Shaping a nanobody to a bacterial FeoA-like domain

How does a protein loop hold a surface that mixes exposed backbone, greasy side chains and scattered charges? Each calls for different chemistry, and all must be accommodated within a small patch. That is the problem posed by our target, a bacterial ferrous iron transporter FeoA-like domain-containing protein. Structures and binding outcomes here are all computed, with nothing measured.

The target sequence: MSLFEGEKGNCYEVKGLYVEEGITRRLQALGLNDGTVITVLNRKKNGALIIRVRGTRLAIGKHISQGIEVEEKSNEK

The starting nanobody: EVQLVESGGGLVQPGGSLRLSCAASGRTDGLKFLAWFRQAPGQEREFVAGILLRGGRALYADSVRGRFTNSRDNSKNTLYLQMNSLRAEDTAVYYCAAILRSRRFPTISESNFDYWGQGTLVTVSS

Predicted structure:
């Protein structure tokens, strides 16, 4: 599933980045790497997601979140 | 053990259309993402378009968005690239490439693709 489909309050494990290479480098530098767990904190009116990565809050635009492949995390690791 | 064979390249005038095909054979059930790259003379190979095989999600480089369309014939394991409103800048050798399902963290950089075709030449010229 893509991160864009993520629900508020849920955790997701990052599985791949299908976004423009410059954006890929930025996301990886901010901690979105293999197996990183992220939490969706909120969704803005314009479709942007507010997420938490390694203790940092990030706003991710719609087109970027549509390119982030994730897997929903159960309550185990 | 996957072979990718491109076809459909040729000479076309500016503003014209062309449809490329990539036939995948071998152990294709292990593929996750099929994509087109292109390389103009003296340039680096660049991503053009791709499709995730589960769900059929298509992704495009900004330079071709709105002009090129990926589609897939699931019954034939064939990826198509419909190229419309062609420009001289689209002249390149077009390559089909694939990412395996086993790749842990795929990105759309060239080094993350496990299989490559030999390419098909597209020339856009008046």
């Amino acid at each position: 599933m893509s991160l864009f489909e993520g629900e508020k309050g849920n955790c997701y494990e990052v599985k791949g980045l299908y976004v423009e290479e410059g954006i890929t480098r930025r996301l990886q530098a901010l901690g979105l790497n293999d197996g990183t767990v992220i939490t969706v904190l909120n969704r803005k009116k314009n479709g942007a997601l507010i997420i938490r990565v390694r203790g940092t809050r990030l706003a991710i635009g719609k087109h970027i979140s549509q390119g982030i492949e994730v897997e929903e995390k159960s309550n185990e690791k | 053990e996957v072979q990718l064979v491109e076809s459909g390249g040729g000479l076309v005038q500016p503003g014209g259309s062309l449809r490329l095909s990539c036939a995948a054979s071998g152990r294709t059930d292990g593929l996750k993402f099929l994509a087109w790259f292109r390389q103009a003379p003296g340039q680096e190979r660049e991503f053009v378009a791709g499709i995730l095989l589960r769900g059929g999600r298509a992704l495009y480089a900004d330079s071709v968005r709105g002009r090129f369309t990926n589609s897939r014939d699931n019954s034939k394991n064939t990826l198509y690239l419909q190229m419309n409103s062609l420009r001289a800048e689209d002249t390149a050798v077009y390559y089909c490439a694939a990412i395996l399902r086993s790749r842990r963290f795929p990105t759309i950089s060239e080094s993350n693709f496990d299989y490559w075709g030999q390419g098909t030449l597209v020339t856009v010229s008046s």

Numbering runs sequentially along each chain and follows no antibody scheme. The binder's CDR3 initially lies along target residues V14 to V19, while side chains from all three CDRs gather around the target's Y18. Each candidate mutates the best design so far, the incumbent, and is compared with it.

We begin with L52->V in CDR2, where leucine rests against the target's Y18. With valine in place, the binder is predicted to outperform the starting design, and it becomes the incumbent. V52 still touches Y18, while the binder's L59 gains contact with target Q66 and its T107 leaves target T24. The shorter side chain may let neighbouring residues settle differently.

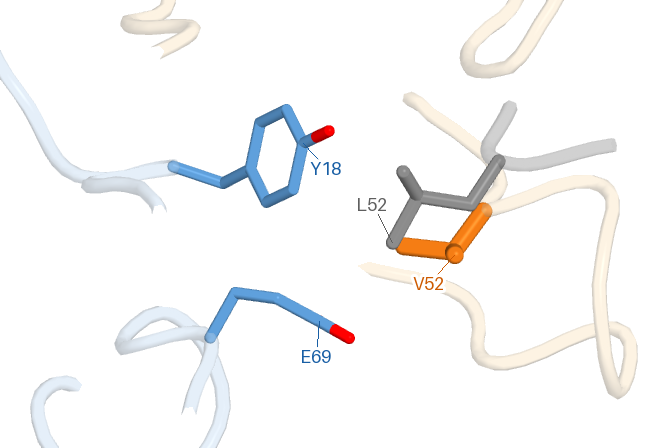
L52->V near target Y18 and E69, with the old side chain gray, the new one orange and target residues blue. These views use one predicted model apiece and draw its polar contacts as dashes; only those that persist from model to model count as bonds in the text.

Next comes P106->A/I108->Y in CDR3. The proline touches target G16 and Y18 and makes a backbone hydrogen bond with L17, while the isoleucine touches Y18 and V19. Due to this pair, the modelled interaction is severely undermined. A106 keeps the backbone bond, and Y108 trades Y18 for contacts with V19 and E21, including hydrogen bonds to their backbone. This candidate alone cannot tell us which mutation is costly.

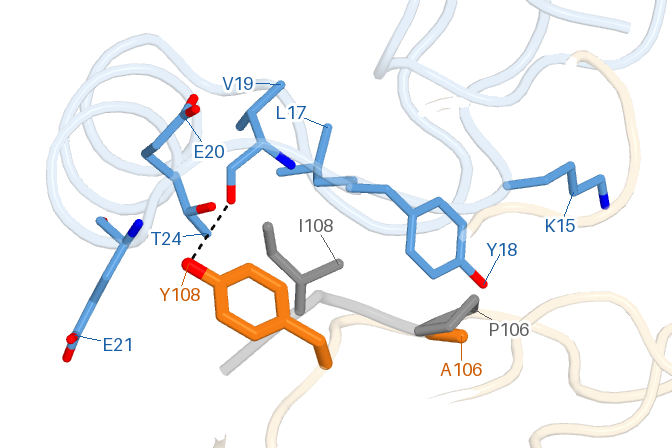
P106->A/I108->Y beside target K15, L17 through E21, and T24.

P106->A is then tried by itself, removing the ring that meets target G16 and Y18. This variant's predicted binding outperforms the incumbent's, so alanine is carried forward. A106 now makes backbone hydrogen bonds with both K15 and L17 of the target, and the binder's K32 gains a salt bridge to target E69. Alanine has the backbone NH that proline lacks, which plausibly improves pairing with the target's strand. The previous loss therefore points to tyrosine at 108.

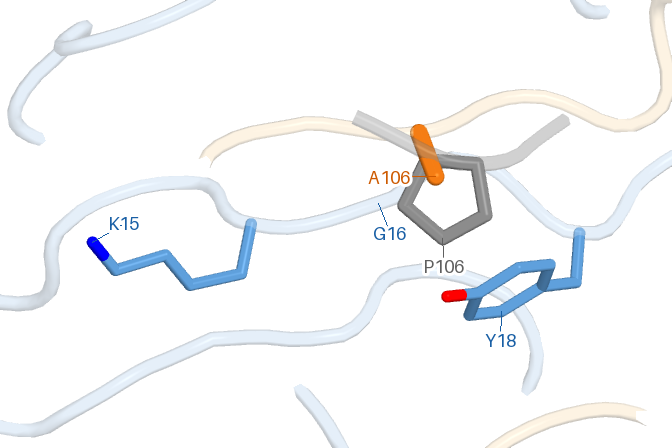
P106->A alongside target K15, G16 and Y18.

L59->R/F105->K puts positive charges at two hydrophobic positions. L59 in CDR2 touches target Y18, V19 and E20, and F105 in CDR3 nestles among V14 to L17, N33 and D34. Per the model, binding moves sharply downward, and no reliable bound arrangement emerges. Burying a charge in place of either side chain could be expensive, but their effects cannot be separated here.

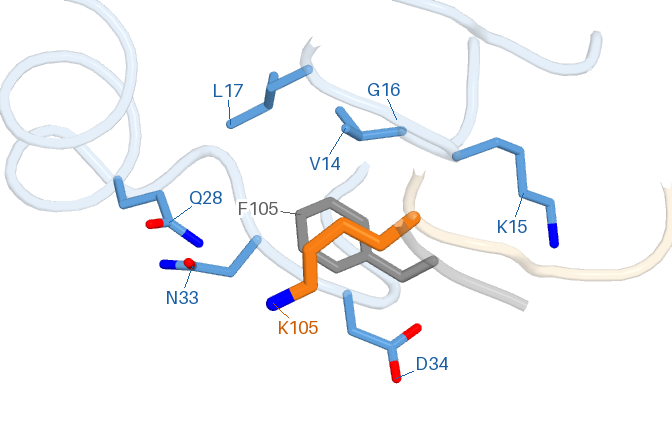
F105->K overlaid on the earlier design's pose, among target V14 to L17, Q28, N33 and D34.

E110->A removes a CDR3 glutamate that has no consistent contact with the target. With this mutation in place, the binder roughly matches the incumbent in the prediction, and it is not adopted. Alanine makes no lasting contact either. The binder's R104 is no longer close to the like-charged target K15, but that brings no evident benefit.

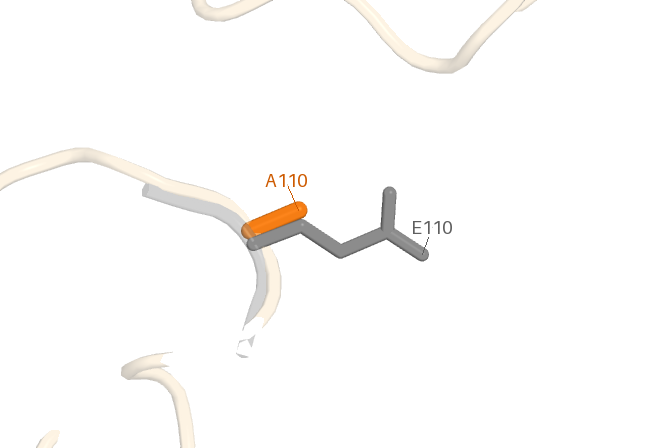
E110->A, with no target residue near enough to be drawn.

F33->V shrinks a CDR1 side chain that leans on the target's Y18. The computed interaction is essentially undisturbed, and phenylalanine stays. Valine still reaches Y18, and the binder's K32 adds a hydrogen bond to that tyrosine. An aromatic ring appears to be optional at this position.

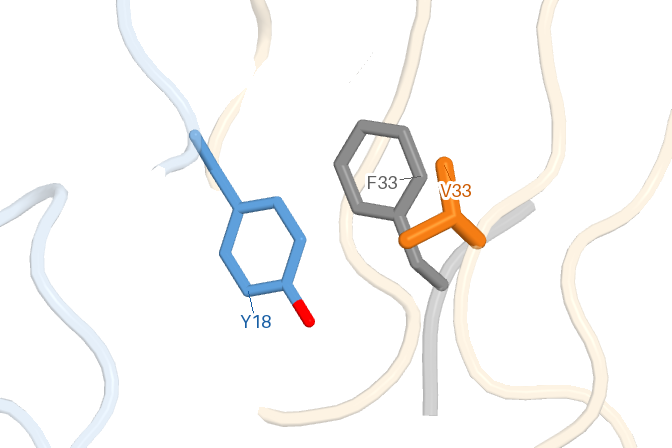
F33->V next to target Y18.

F105->G removes the ring lodged between the target's V14 to L17 stretch and its N33 and D34. The variant's predicted binding falls far short of the incumbent's. Glycine makes backbone hydrogen bonds to target K15 and D34, and the binder's A106 now touches Y18. These additions apparently cannot replace the broad, close packing of a phenyl ring.

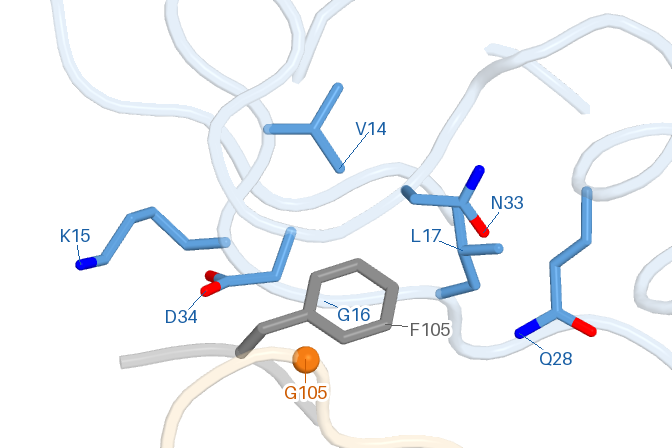
F105->G amid target V14 to L17, Q28, N33 and D34.

R104->W replaces a CDR3 arginine that forms salt bridges with target E13 and D34 while sitting close to the positive K15. Modelled binding drops steeply, leaving no trustworthy docking arrangement. Tryptophan cannot pair with those acids as arginine does, and its rigid bulk may also fit poorly. The attraction to two carboxylates seems to be worth the nearby like charge.

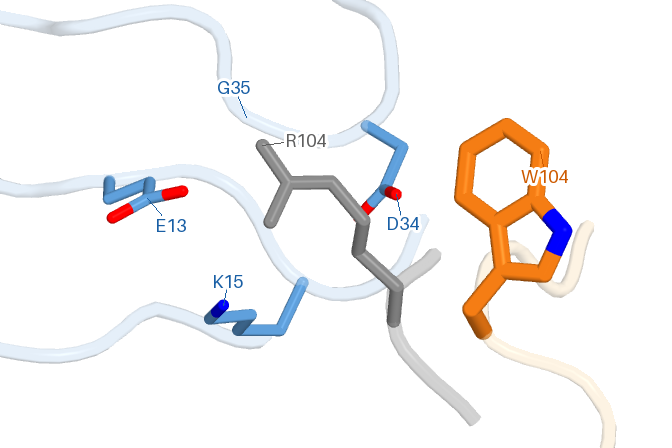
R104->W near target E13, K15, D34 and G35.

K32->L/F105->Y alters both the CDR1 lysine that pairs with target E69 and the phenylalanine beside V14 to L17, N33 and D34. With these mutations in place, the binder is predicted to underperform the incumbent. L32 of the binder touches Y18 and E69 but cannot form a salt bridge. Y105 keeps the ring's contacts and adds hydrogen bonds to target Q28 and the backbone of target L32. Either the lost charge or the added hydroxyl could be responsible.

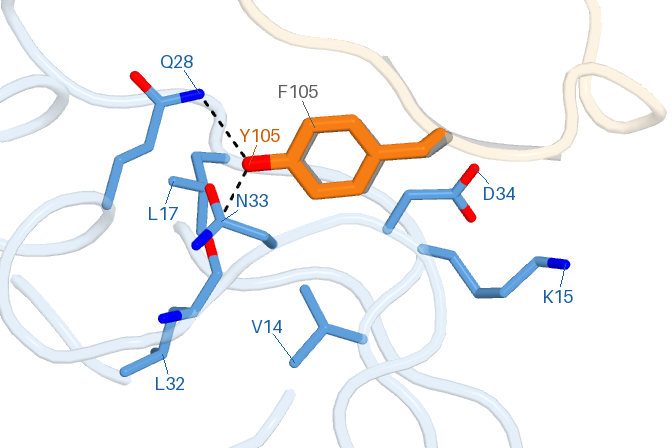
F105->Y among target V14, K15, L17, Q28 and L32 to D34.

In R54->S/I108->L, the original CDR2 arginine touches target M1 and forms a salt bridge with E5, while the isoleucine touches Y18. Due to the two mutations, the computed interaction is weakened. Serine holds no steady contact, and leucine reaches both Y18 and V19. The binder's V52, R57 and L59 each lose a contact too. The missing salt bridge is a plausible cause, though a change in shape at 108 may contribute.

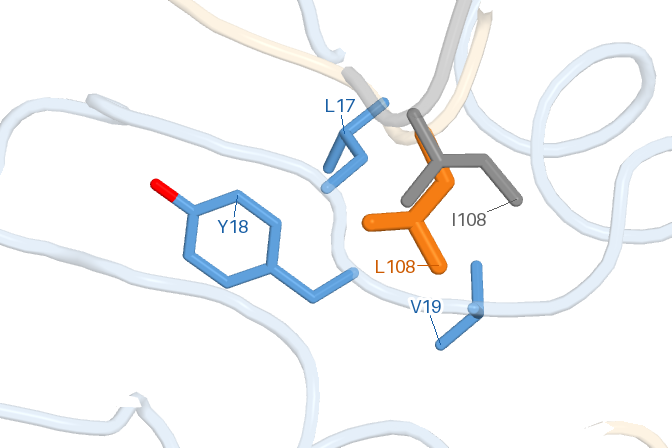
I108->L beside target L17, Y18 and V19.

R57->M/R104->W exchanges two arginines. R57 in CDR2 hydrogen bonds to the backbone of target Y18 and touches Q66 and G67, while R104 pairs with E13 and D34. This variant's predicted binding badly trails the incumbent's. The binder shifts, with M57 lying against target S2, Y18 and G67 to E69, and W104 against D34. The salt bridge from binder K32 to target E69 also disappears. Since R104->W was very costly alone, methionine need not be to blame.

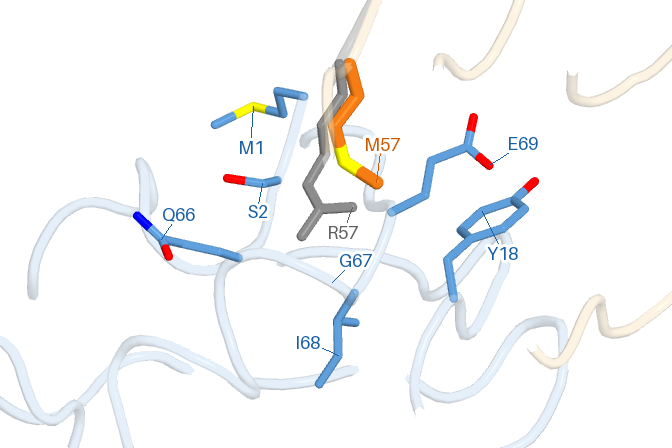
R57->M with the old binder overlaid on the new pose, near target M1, S2, Y18 and Q66 to E69.

K32->R keeps the positive charge that pairs with target E69 but changes its shape. Per the model, binding moves downward. Arginine preserves the salt bridge and adds hydrogen bonds to target Y18 and the K15 backbone, while the binder's R57 loses contact with G67. These contacts do not readily explain the decline.

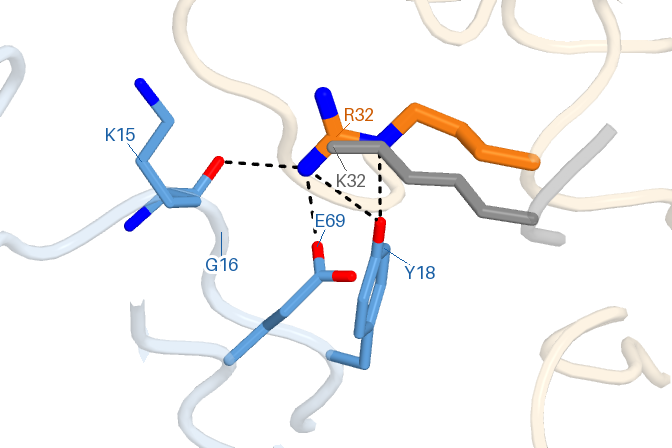
K32->R near target K15, G16, Y18 and E69.

R57->W replaces the arginine that bonds to the target's Y18 backbone and lies against Q66 and G67. With tryptophan in place, the binder is expected to bind about as well as the incumbent, so arginine remains. The indole rests against the target's helical H63, Q66 and G67. Its broad face may compensate for the lost hydrogen bond, suggesting that charge is dispensable here.

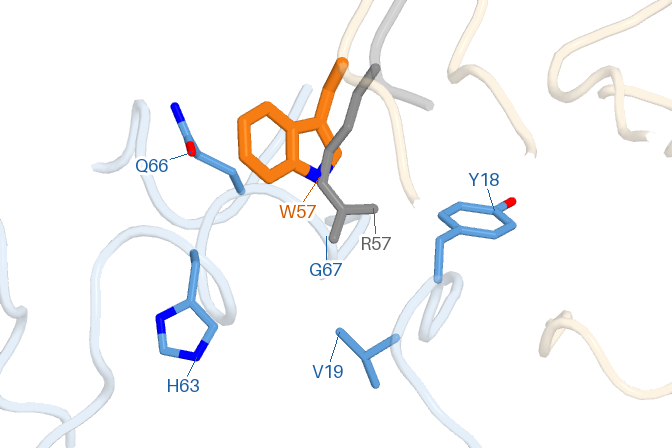
R57->W beside target Y18, V19, H63, Q66 and G67.

A106->V enlarges the residue whose backbone pairs with target K15 and L17. Due to this mutation, the predicted interaction is greatly undermined. Both hydrogen bonds survive and valine adds contact with Y18, but the binder's R57 loses target G67 and its L59 loses V19. A branched side chain may crowd this close approach and disturb CDR2. That would fit alanine also faring better than the bulkier proline.

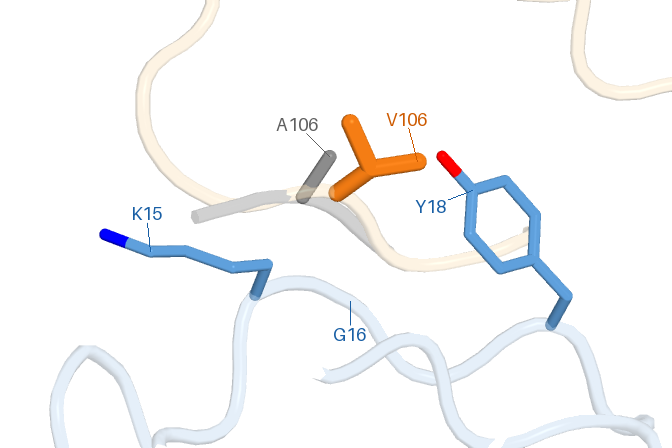
A106->V alongside target K15, G16 and Y18.

L59->S puts a small polar residue where leucine spans target Y18, V19 and E20. The variant underperforms the incumbent in modelled binding. Serine touches Y18 and hydrogen bonds to its backbone, but no longer reaches V19 or E20. New polar contacts elsewhere, including a salt bridge from binder R57 to target E5, apparently do not make up for leucine's coverage.

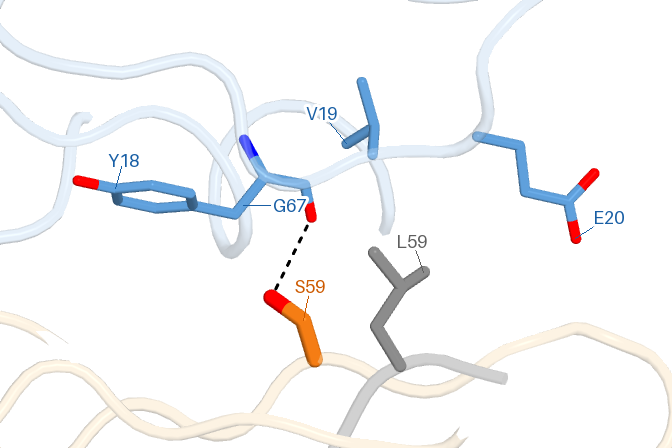
L59->S near target Y18, V19, E20 and G67.

F33->Y/T107->I changes the CDR1 ring against target Y18 and the CDR3 threonine against L17 and T24. Predicted binding moves upward, and both mutations enter the incumbent. Each new residue keeps its predecessor's partners, although the binder's L59 loses contact with Y18. Isoleucine may suit the nonpolar surface of L17 better than threonine does, but neither mutation is tested alone, so the gain belongs to the pair.

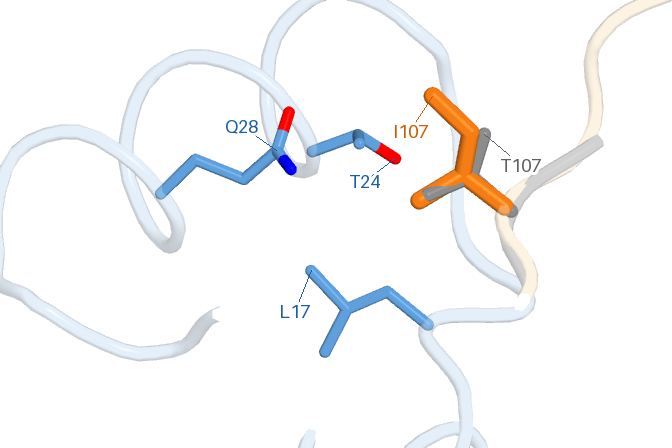
T107->I next to target L17, T24 and Q28.

F105->Y, now on its own, adds a hydroxyl to the ring seated among target V14 to L17, N33 and D34. With it in place, the binder is predicted to do far worse than the incumbent, and no dependable complex is found. The site may have little room for an extra polar group. Tyrosine did dock alongside K32->L in an earlier background, so the severity may depend on its surroundings.

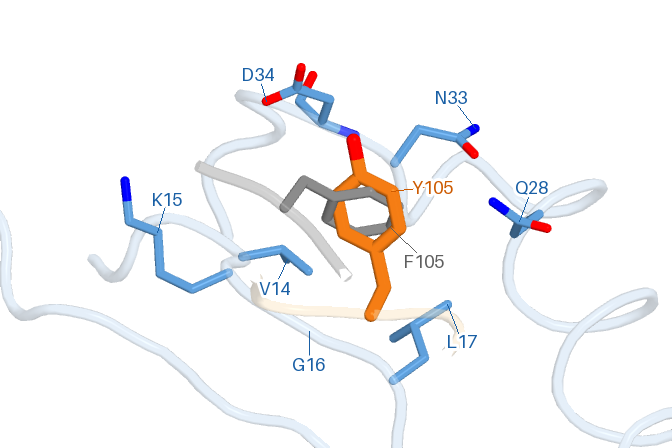
F105->Y overlaid on the earlier design's pose, among target V14 to L17, Q28, N33 and D34.

The best design overall carries F33->Y/L52->V/P106->A/T107->I. Its interface is modelled with confidence, and its predicted binding is far better than that of the starting nanobody.

Its sequence: EVQLVESGGGLVQPGGSLRLSCAASGRTDGLKYLAWFRQAPGQEREFVAGIVLRGGRALYADSVRGRFTNSRDNSKNTLYLQMNSLRAEDTAVYYCAAILRSRRFAIISESNFDYWGQGTLVTVSS

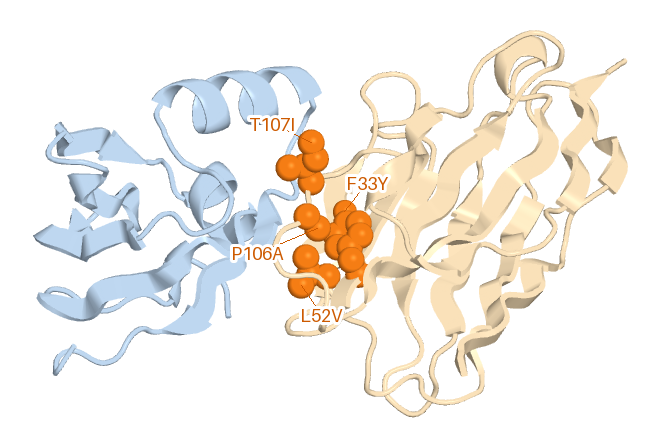
The whole final complex, with the target pale blue, the binder pale orange and side chains that differ from the start as orange spheres.

For this target, the predictions favor a closely fitted CDR3. Binder position 104 wants arginine facing target D34, and 105 wants phenylalanine between that residue and the V14 to L17 stretch. Position 106 does best with alanine, small and able to pair its backbone with K15 and L17. Isoleucines at 107 and 108 cover target L17, T24 and Y18, with tyrosine at 33 and valine at 52 also meeting Y18. Leucine is preferred to serine at 59, against V19 and E20.

Around that core, the favored design pairs binder K32, R54 and framework R65 with target E69, E5 and E20, respectively, though R54 is never varied alone and R65 is never varied at all. Positions 33, 57 and 110 tolerate the single substitutions tried. The predictions argue against tryptophan at 104, glycine or tyrosine at 105, valine at 106, tyrosine at 108 and arginine at 32. Several of those add hydrogen bonds or contacts and still lose ground, so a new contact seems worth having only when the existing fit is preserved.